Designing a small binder for an HD domain protein

The target is an HD domain-containing protein from Amedibacillus dolichus, possibly just one domain of it.

Target sequence: MDRLEYIRIQVDTIIDRIQDPMIRRLAYTHTYGVSSNAALLATLRHIDYELACIGAMLHDLSIYAENHPHRTHAQRSAQLAKELLAASGLFCDHEIQQITLAIANHSNKLAHGNDSLSELLKDADTLEHYLYNPNIKCSPNESHRLYTILKELKKNK

Starting binder, 77 residues: SNNISLDEIEKRIETDDVKELEELLVILVNKLKASEDDDEYVRIVKLVMKASARVRKLDPGNTFSVFVLYYVFFVPH

Backbone model:
Amino acid sequence: MDRLEYIRIQVDTIIDRIQDPMIRRLAYTHTYGVSSNAALLATLRHIDYELACIGAMLHDLSIYAENHPHRTHAQRSAQLAKELLAASGLFCDHEIQQITLAIANHSNKLAHGNDSLSELLKDADTLEHYLYNPNIKCSPNESHRLYTILKELKKNK
Amino acid sequence: SNNISLDEIEKRIETDDVKELEELLVILVNKLKASEDDDEYVRIVKLVMKASARVRKLDPGNTFSVFVLYYVFFVPH
Repeated sequence: MDRLEYIRIQVDTIIDRIQDPMIRRLAYTHTYGVSSNAALLATLRHIDYELACIGAMLHDLSIYAENHPHRTHAQRSAQLAKELLAASGLFCDHEIQQITLAIANHSNKLAHGNDSLSELLKDADTLEHYLYNPNIKCSPNESHRLYTILKELKKNK
Repeated sequence: SNNISLDEIEKRIETDDVKELEELLVILVNKLKASEDDDEYVRIVKLVMKASARVRKLDPGNTFSVFVLYYVFFVPH
């Protein structure tokens, strides 16, 4: 079983239930954009590509499943991801714990020094915010993180 | 400045003036960034969704309303 494709199918089903077609388009754009960034960063940093992309696919589930953002969306998304991953029967407890920790931490862009998967997901998310509209100034909470990511990408061309 | 209440914003959202709706969206984003209450936060998001949907109906090519939706849903505050 291709575990990443299985998770993509589950996430697509959730996003497809969004009634507003513009919010649905933005959910697809953001989710798959973060997953593409996660793939790139996992390759550059020699981190598990599959877990990185899956974490990215699941990182904002509470926004899509519950029809509106909440201040605690990272924690709620981590809980929904845990339930989805456990129900699949495709992941061991350690993998579920790694993915859900990264999701729970992902909105705290000012914290540094978390485990490598958590830091990767924060970076992938921050990079997607920039790439969505690079002419808009980055949030102060993400500016240092973005600068560090762009510096890394320039060094690895 | 941006001191109008959410009750007043909710009344004004019924306007057919796209420029006024865009101004209300800016005010709502600023209130969202300053909000410390979860119930208020959810109310602001719902007003953004409503105002944005009205802008899209009145001006289908409006890119500002789409950016505001993206910002509110996916960018941390």

The site includes a helical patch around target M22, I23 and L26, a loop carrying P69, H70 and R71, and a flank around H129 and Y132. All structures and outcomes here are computed predictions, plausible but never checked by measurement. Each step makes swaps in the baseline, the best design so far.

1. Problem: Binder D38 and R56, in helix 3, form salt bridges with target R71 and D20 respectively, and R56 also touches target M22. Is D38G with R56W worth synthesizing for tighter binding? Solution: No, predicted binding is far worse. No reliable pose emerges, plausibly because both charge pairs are gone.

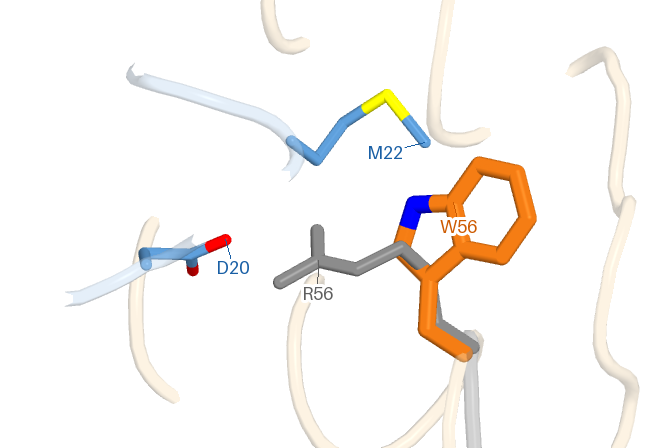
R56W overlaid on the earlier pose near target D20 and M22, with the old side chain gray, the new one orange and target residues blue. Only one of the repeated predictions is pictured each time, with dashes for its possible hydrogen bonds; the text counts only contacts that most of the models share.

2. Problem: Binder D38 pairs with target R71, and F73, in helix 4, rests against target I23 and I63. How does binding shift with D38K and F73E? Solution: The prediction shifts sharply downward, with no trustworthy pose. Lysine may repel the arginine, and glutamate probably suits oily neighbors poorly.

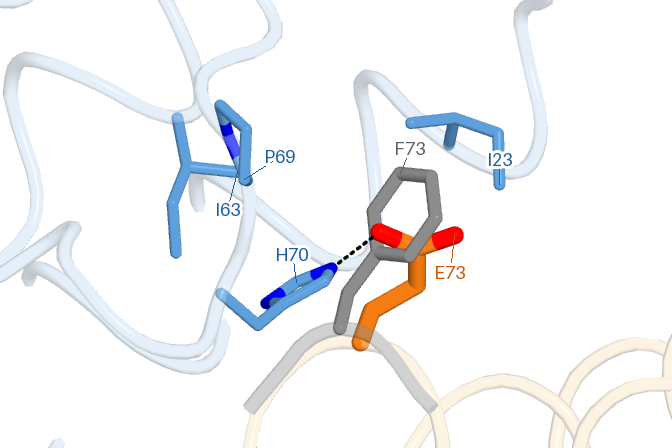
F73E with target I23, I63, P69 and H70.

3. Problem: Binder V72, in helix 4, has no lasting target contact, while loop residue P76 leans on target H129 and E142. True or false: V72D with P76S boosts predicted affinity. Solution: False; it falls steeply. The binder cannot be placed confidently. Losing proline's rigidity or adding a charge to the helix could be responsible.

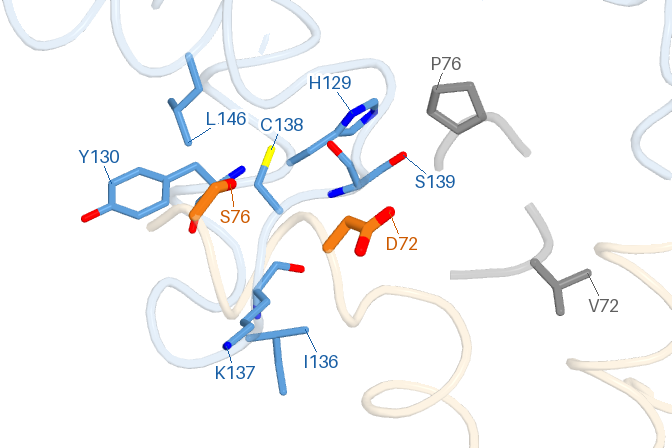
P76S and V72D overlaid on the earlier pose, near target H129, I136 and S139.

4. Problem: Binder E36, in a loop, grazes target R71, and M49, in helix 3, meets target I23. Is E36V with M49Q worth making? Solution: Probably not; predicted binding looks about the same. Both replacements keep those contacts, suggesting some tolerance here, and binder V42 reaches target P69.

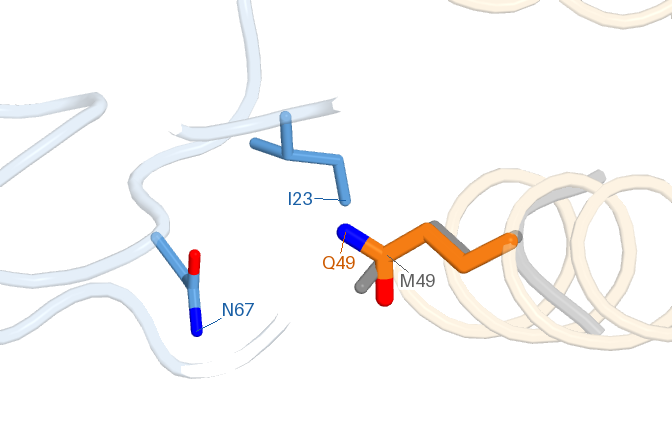
M49Q with target I23 and N67.

5. Problem: The backbone of binder loop residue S35 hydrogen-bonds to target R71, and F73 sits against target I23 and I63. What do S35T and F73M do to binding? Solution: Predicted binding shifts strongly upward, and this becomes the baseline. T35 keeps the bond, while M73 settles on target P69 instead. Flexible methionine may fit that loop better than a rigid ring, though either swap could contribute.

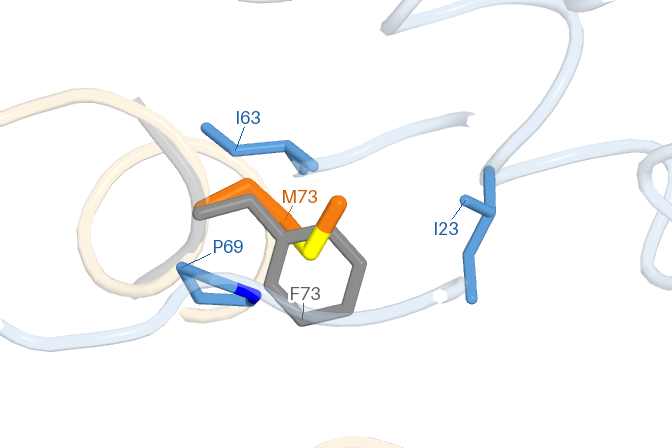
F73M with target I23, I63 and P69.

6. Problem: Binder D38 pairs with target R71, and M73 rests on target P69. True or false: D38R with M73F raises predicted affinity. Solution: False; it goes down. R38 loses the salt bridge and only brushes target T72, while F73 returns to target I23 and I63. Charge reversal is a likely cost, but the restored ring may matter too.

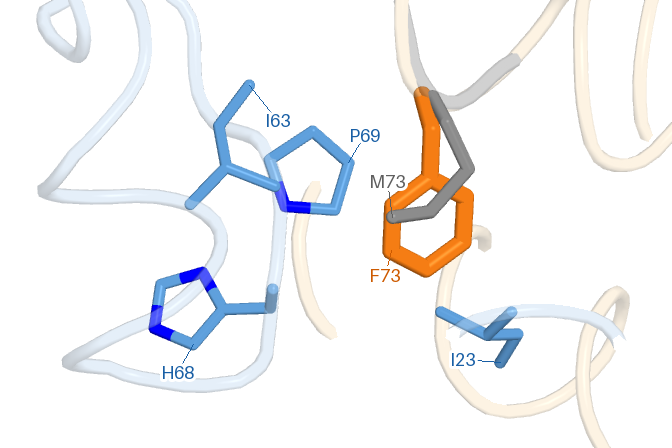
M73F with target I23, I63, H68 and P69.

7. Problem: Binder D38 bridges to target R71, and A53, in helix 3, skims target D20. Is D38E with A53K worth synthesizing? Solution: Yes, likely; predicted binding improves, and both swaps join the baseline. E38 keeps the bridge and also lies against R71, perhaps thanks to its extra length. K53 still only skims D20, and its share of the gain is unknown.

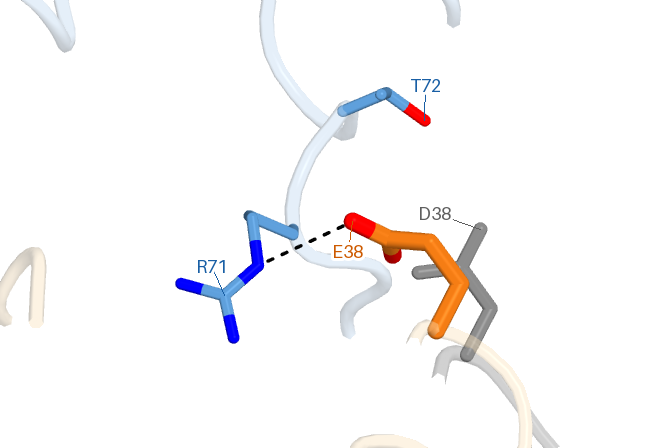
D38E with target R71 and T72.

8. Problem: Binder M49 now touches target H68, and F67, in helix 4, covers target Y132, N133 and I136. How does binding respond to M49Q and F67Q? Solution: The prediction hardly shifts, so the baseline stays. Q49 meets target I23 and hydrogen-bonds to the backbone of target N67, while Q67 retains only I136. The gains and losses may cancel, or both may be minor.

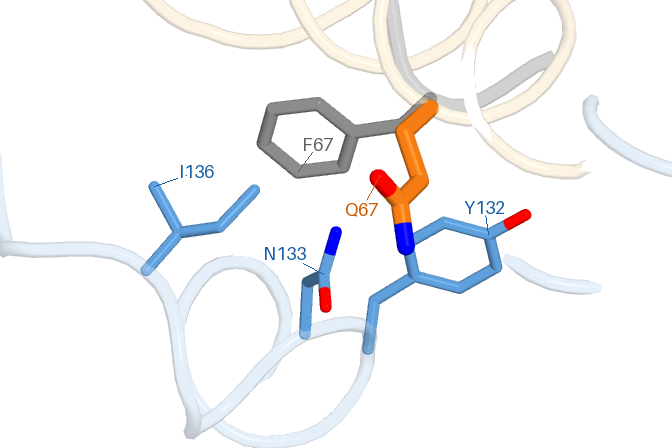
F67Q with target Y132, N133 and I136.

9. Problem: Binder V26, in helix 2, makes no steady target contact, and E36 grazes target R71. True or false: V26T with E36K boosts predicted affinity. Solution: False; it stays about level. T26 remains off the interface and K36 just grazes R71, probably too loosely for its charge to matter.

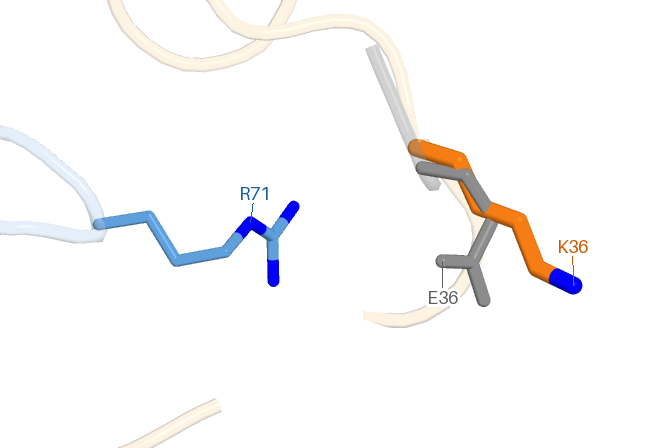
E36K with target R71.

10. Problem: Binder E38 lies against target R71 in a salt bridge, and M73 rests on target P69. Is E38V with M73Q worth making? Solution: No, it is expected to bind far worse. V38 merely brushes P69, and Q73 makes only glancing contacts, including target I23 and L26. Binder V42 and V45 also lose their hold on the target loop, suggesting a broadly loosened grip.

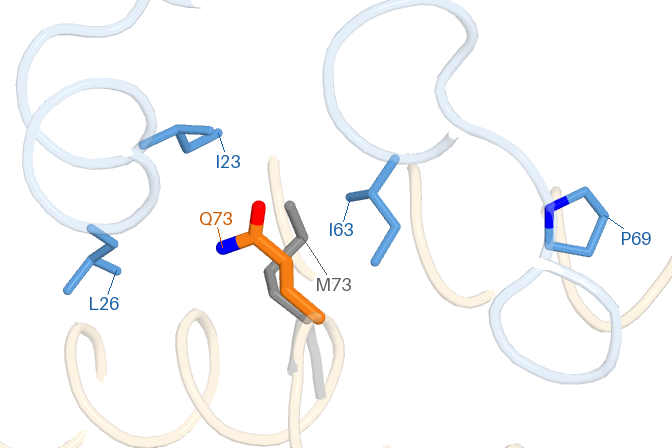
M73Q with target I23, L26, I63 and P69.

11. Problem: Binder L32, in helix 2, has no consistent target contact, and E36 is at the fringe of target R71. Does binding shift with L32F and E36K? Solution: Not appreciably, in the prediction. F32 finds no steady partner and K36 stays at the fringe, so neither seems placed to help.

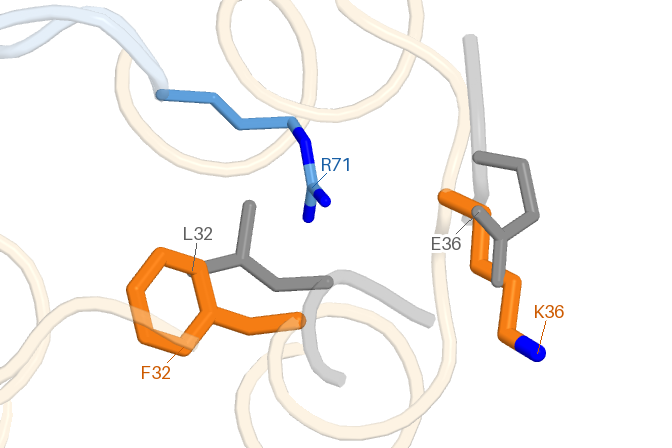
E36K and L32F, shown with target R71.

12. Problem: Binder loop residue D16 has no steady target contact, while F67 covers target Y132, N133 and I136. True or false: D16N with F67Q raises predicted affinity. Solution: False; it holds roughly level. N16 stays uninvolved, and Q67 only skims N133 and I136. Together with step 8, this suggests the ring is dispensable.

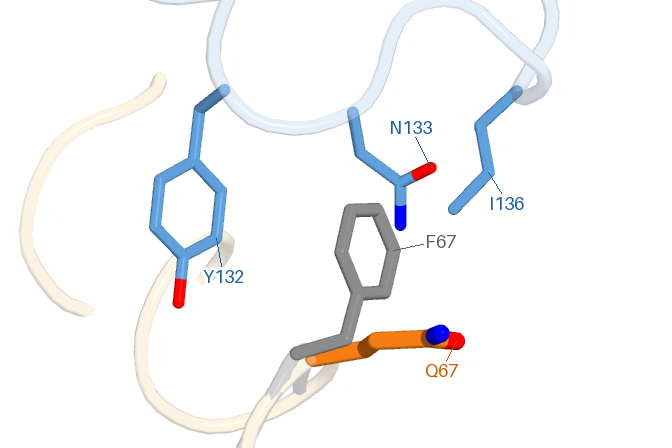
F67Q beside target Y132, N133 and I136.

13. Problem: Binder E36 grazes target R71, and M49 touches target H68. Is E36K with M49Q worth synthesizing? Solution: Probably not; modelled binding is essentially unchanged. K36 still grazes R71, and Q49 again meets target I23 and bonds to the backbone of target N67. That bond may only repay the cost of pulling glutamine away from water.

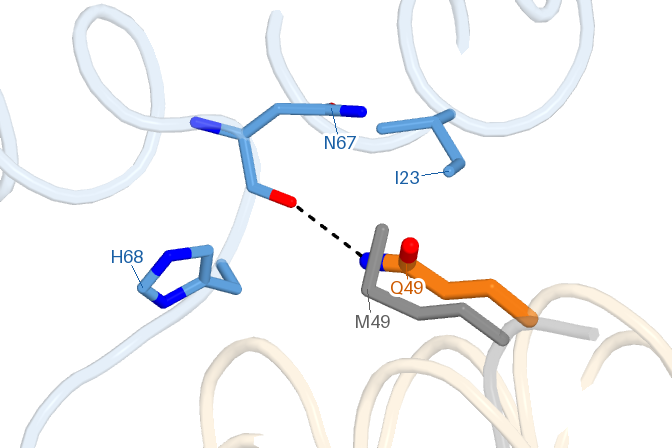
M49Q with target I23, N67 and H68.

14. Problem: Binder M49 and M73 rest on target H68 and P69 respectively. Which way does binding move with M49F and M73K? Solution: Far downward, by prediction. F49 has no lasting contact, and K73 trades P69 for a hydrogen bond to target N67. Position 73 may dislike polar groups, as steps 2 and 10 also suggest, but the bulk of F49 could share the blame.

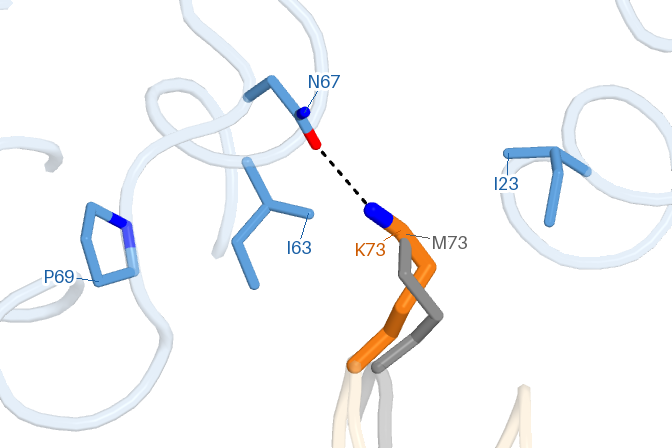
M73K with target I23, I63, N67 and P69.

15. Problem: Binder E38 pairs with target R71, while R56 pairs with target D20 and touches M22. True or false: E38R with R56Y boosts predicted affinity. Solution: False; it drops sharply. R38 moves to target H70, and Y56 keeps only M22. Binder K53 now bridges to D20, apparently without making up for the lost pairs.

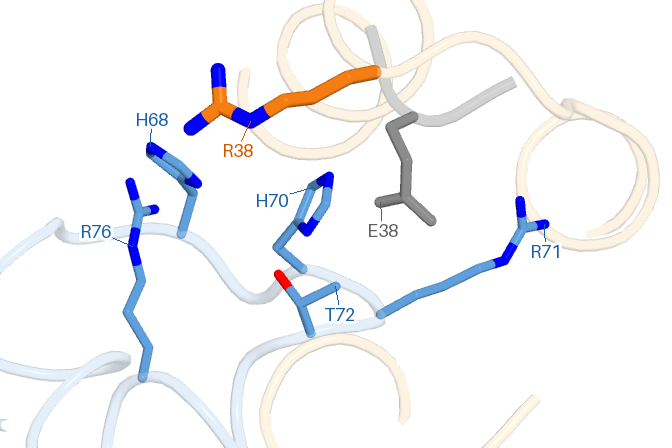
E38R with target H68, H70, R71 and T72.

16. Problem: Binder F74, in helix 4, nestles among target L26, H30, I63 and Y64, its backbone bonded to target H129. The binder's last residue, H77, brushes target R71 and N141. Is F74N with H77W worth making? Solution: No, predicted binding is much worse. N74 keeps H30 and the backbone bond and hydrogen-bonds to Y64, but loses L26 and I63. W77 only brushes N141. An underfilled hydrophobic pocket is the likelier cause.

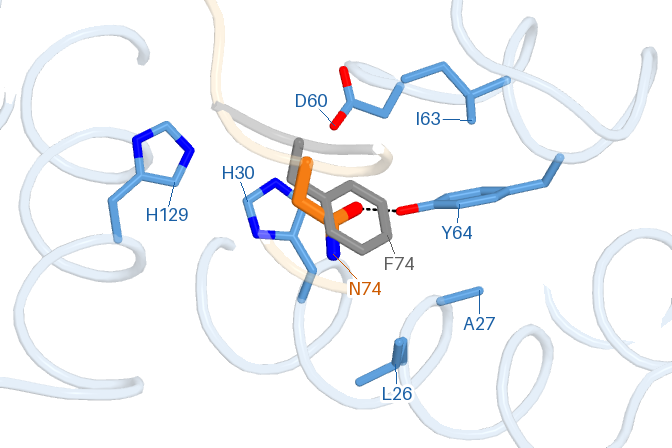
F74N with target L26, H30, I63, Y64 and H129.

17. Problem: Binder V66, in helix 4, sits on target M22 and L26, and P76 touches target E142. How does binding shift with V66F and P76H? Solution: The prediction shifts far downward. F66 adds target Y132, but H76 has no steady contact, and binder Y70 loses L26. The larger ring may crowd the helix, or, as in step 3, the proline may be missed.

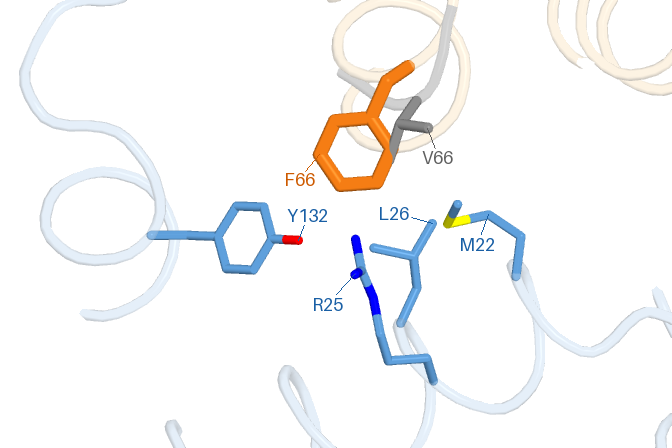
V66F with target M22, R25, L26 and Y132.

18. Problem: Binder E38 bridges to target R71, and L69, in helix 4, rests on target L26. True or false: E38Y with L69Y raises predicted affinity. Solution: False; it falls a long way. Y38 turns to target T72 and hydrogen-bonds there, while Y69 touches target I23 as well as L26. Losing the salt bridge probably outweighs these additions, though Y69 may also be too large.

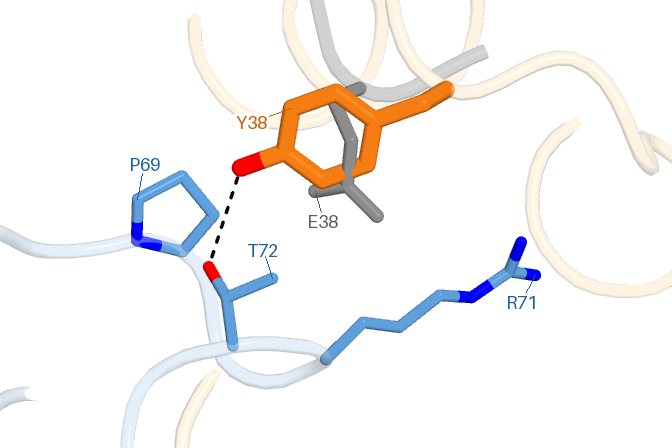
E38Y with target P69, R71 and T72.

The best design is the baseline from step 7, carrying S35T, D38E, A53K and F73M. It has a confidently modelled interface and is predicted to bind far better than the start.

Final binder: SNNISLDEIEKRIETDDVKELEELLVILVNKLKATEDEDEYVRIVKLVMKASKRVRKLDPGNTFSVFVLYYVMFVPH

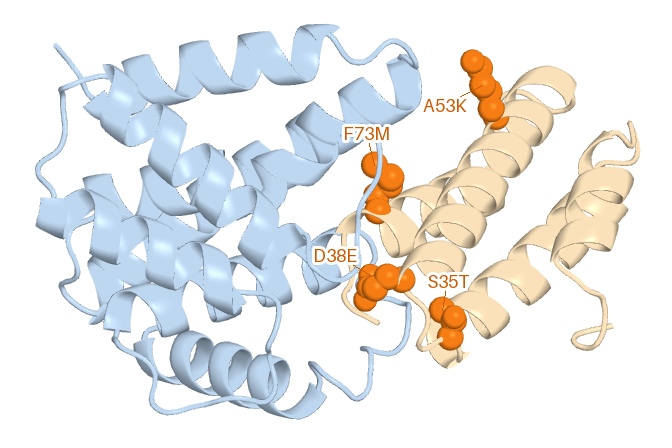
The final complex, with the target pale blue, the binder pale orange and side chains that differ from the start as orange spheres.

What does this target want? Swaps always come in pairs here, so single-position lessons are inferences. The predictions favor an acid at binder position 38, with glutamate in the best design, facing target R71. Every variant without that acid fares worse. They also favor keeping binder R56 opposite target D20. Binder T35, Y41, V42 and V45 help hold the target loop from H68 to R71.

Along the binder's helix 4, the predictions favor compact hydrophobic V66 and L69 near target L26, flexible, nonpolar M73 on target P69, and aromatic F74 in its pocket, with P76 just beyond. Binder Y70, never varied, lies against target L26, H129 and Y132 and hydrogen-bonds to target E128.

Binder position 36 appears tolerant, and 49 and 67 accept glutamine without predicted gain. The predictions argue against giving up either salt bridge, putting polar side chains at 73 or 74, replacing P76, or adding bulky rings at 49, 66 or 69.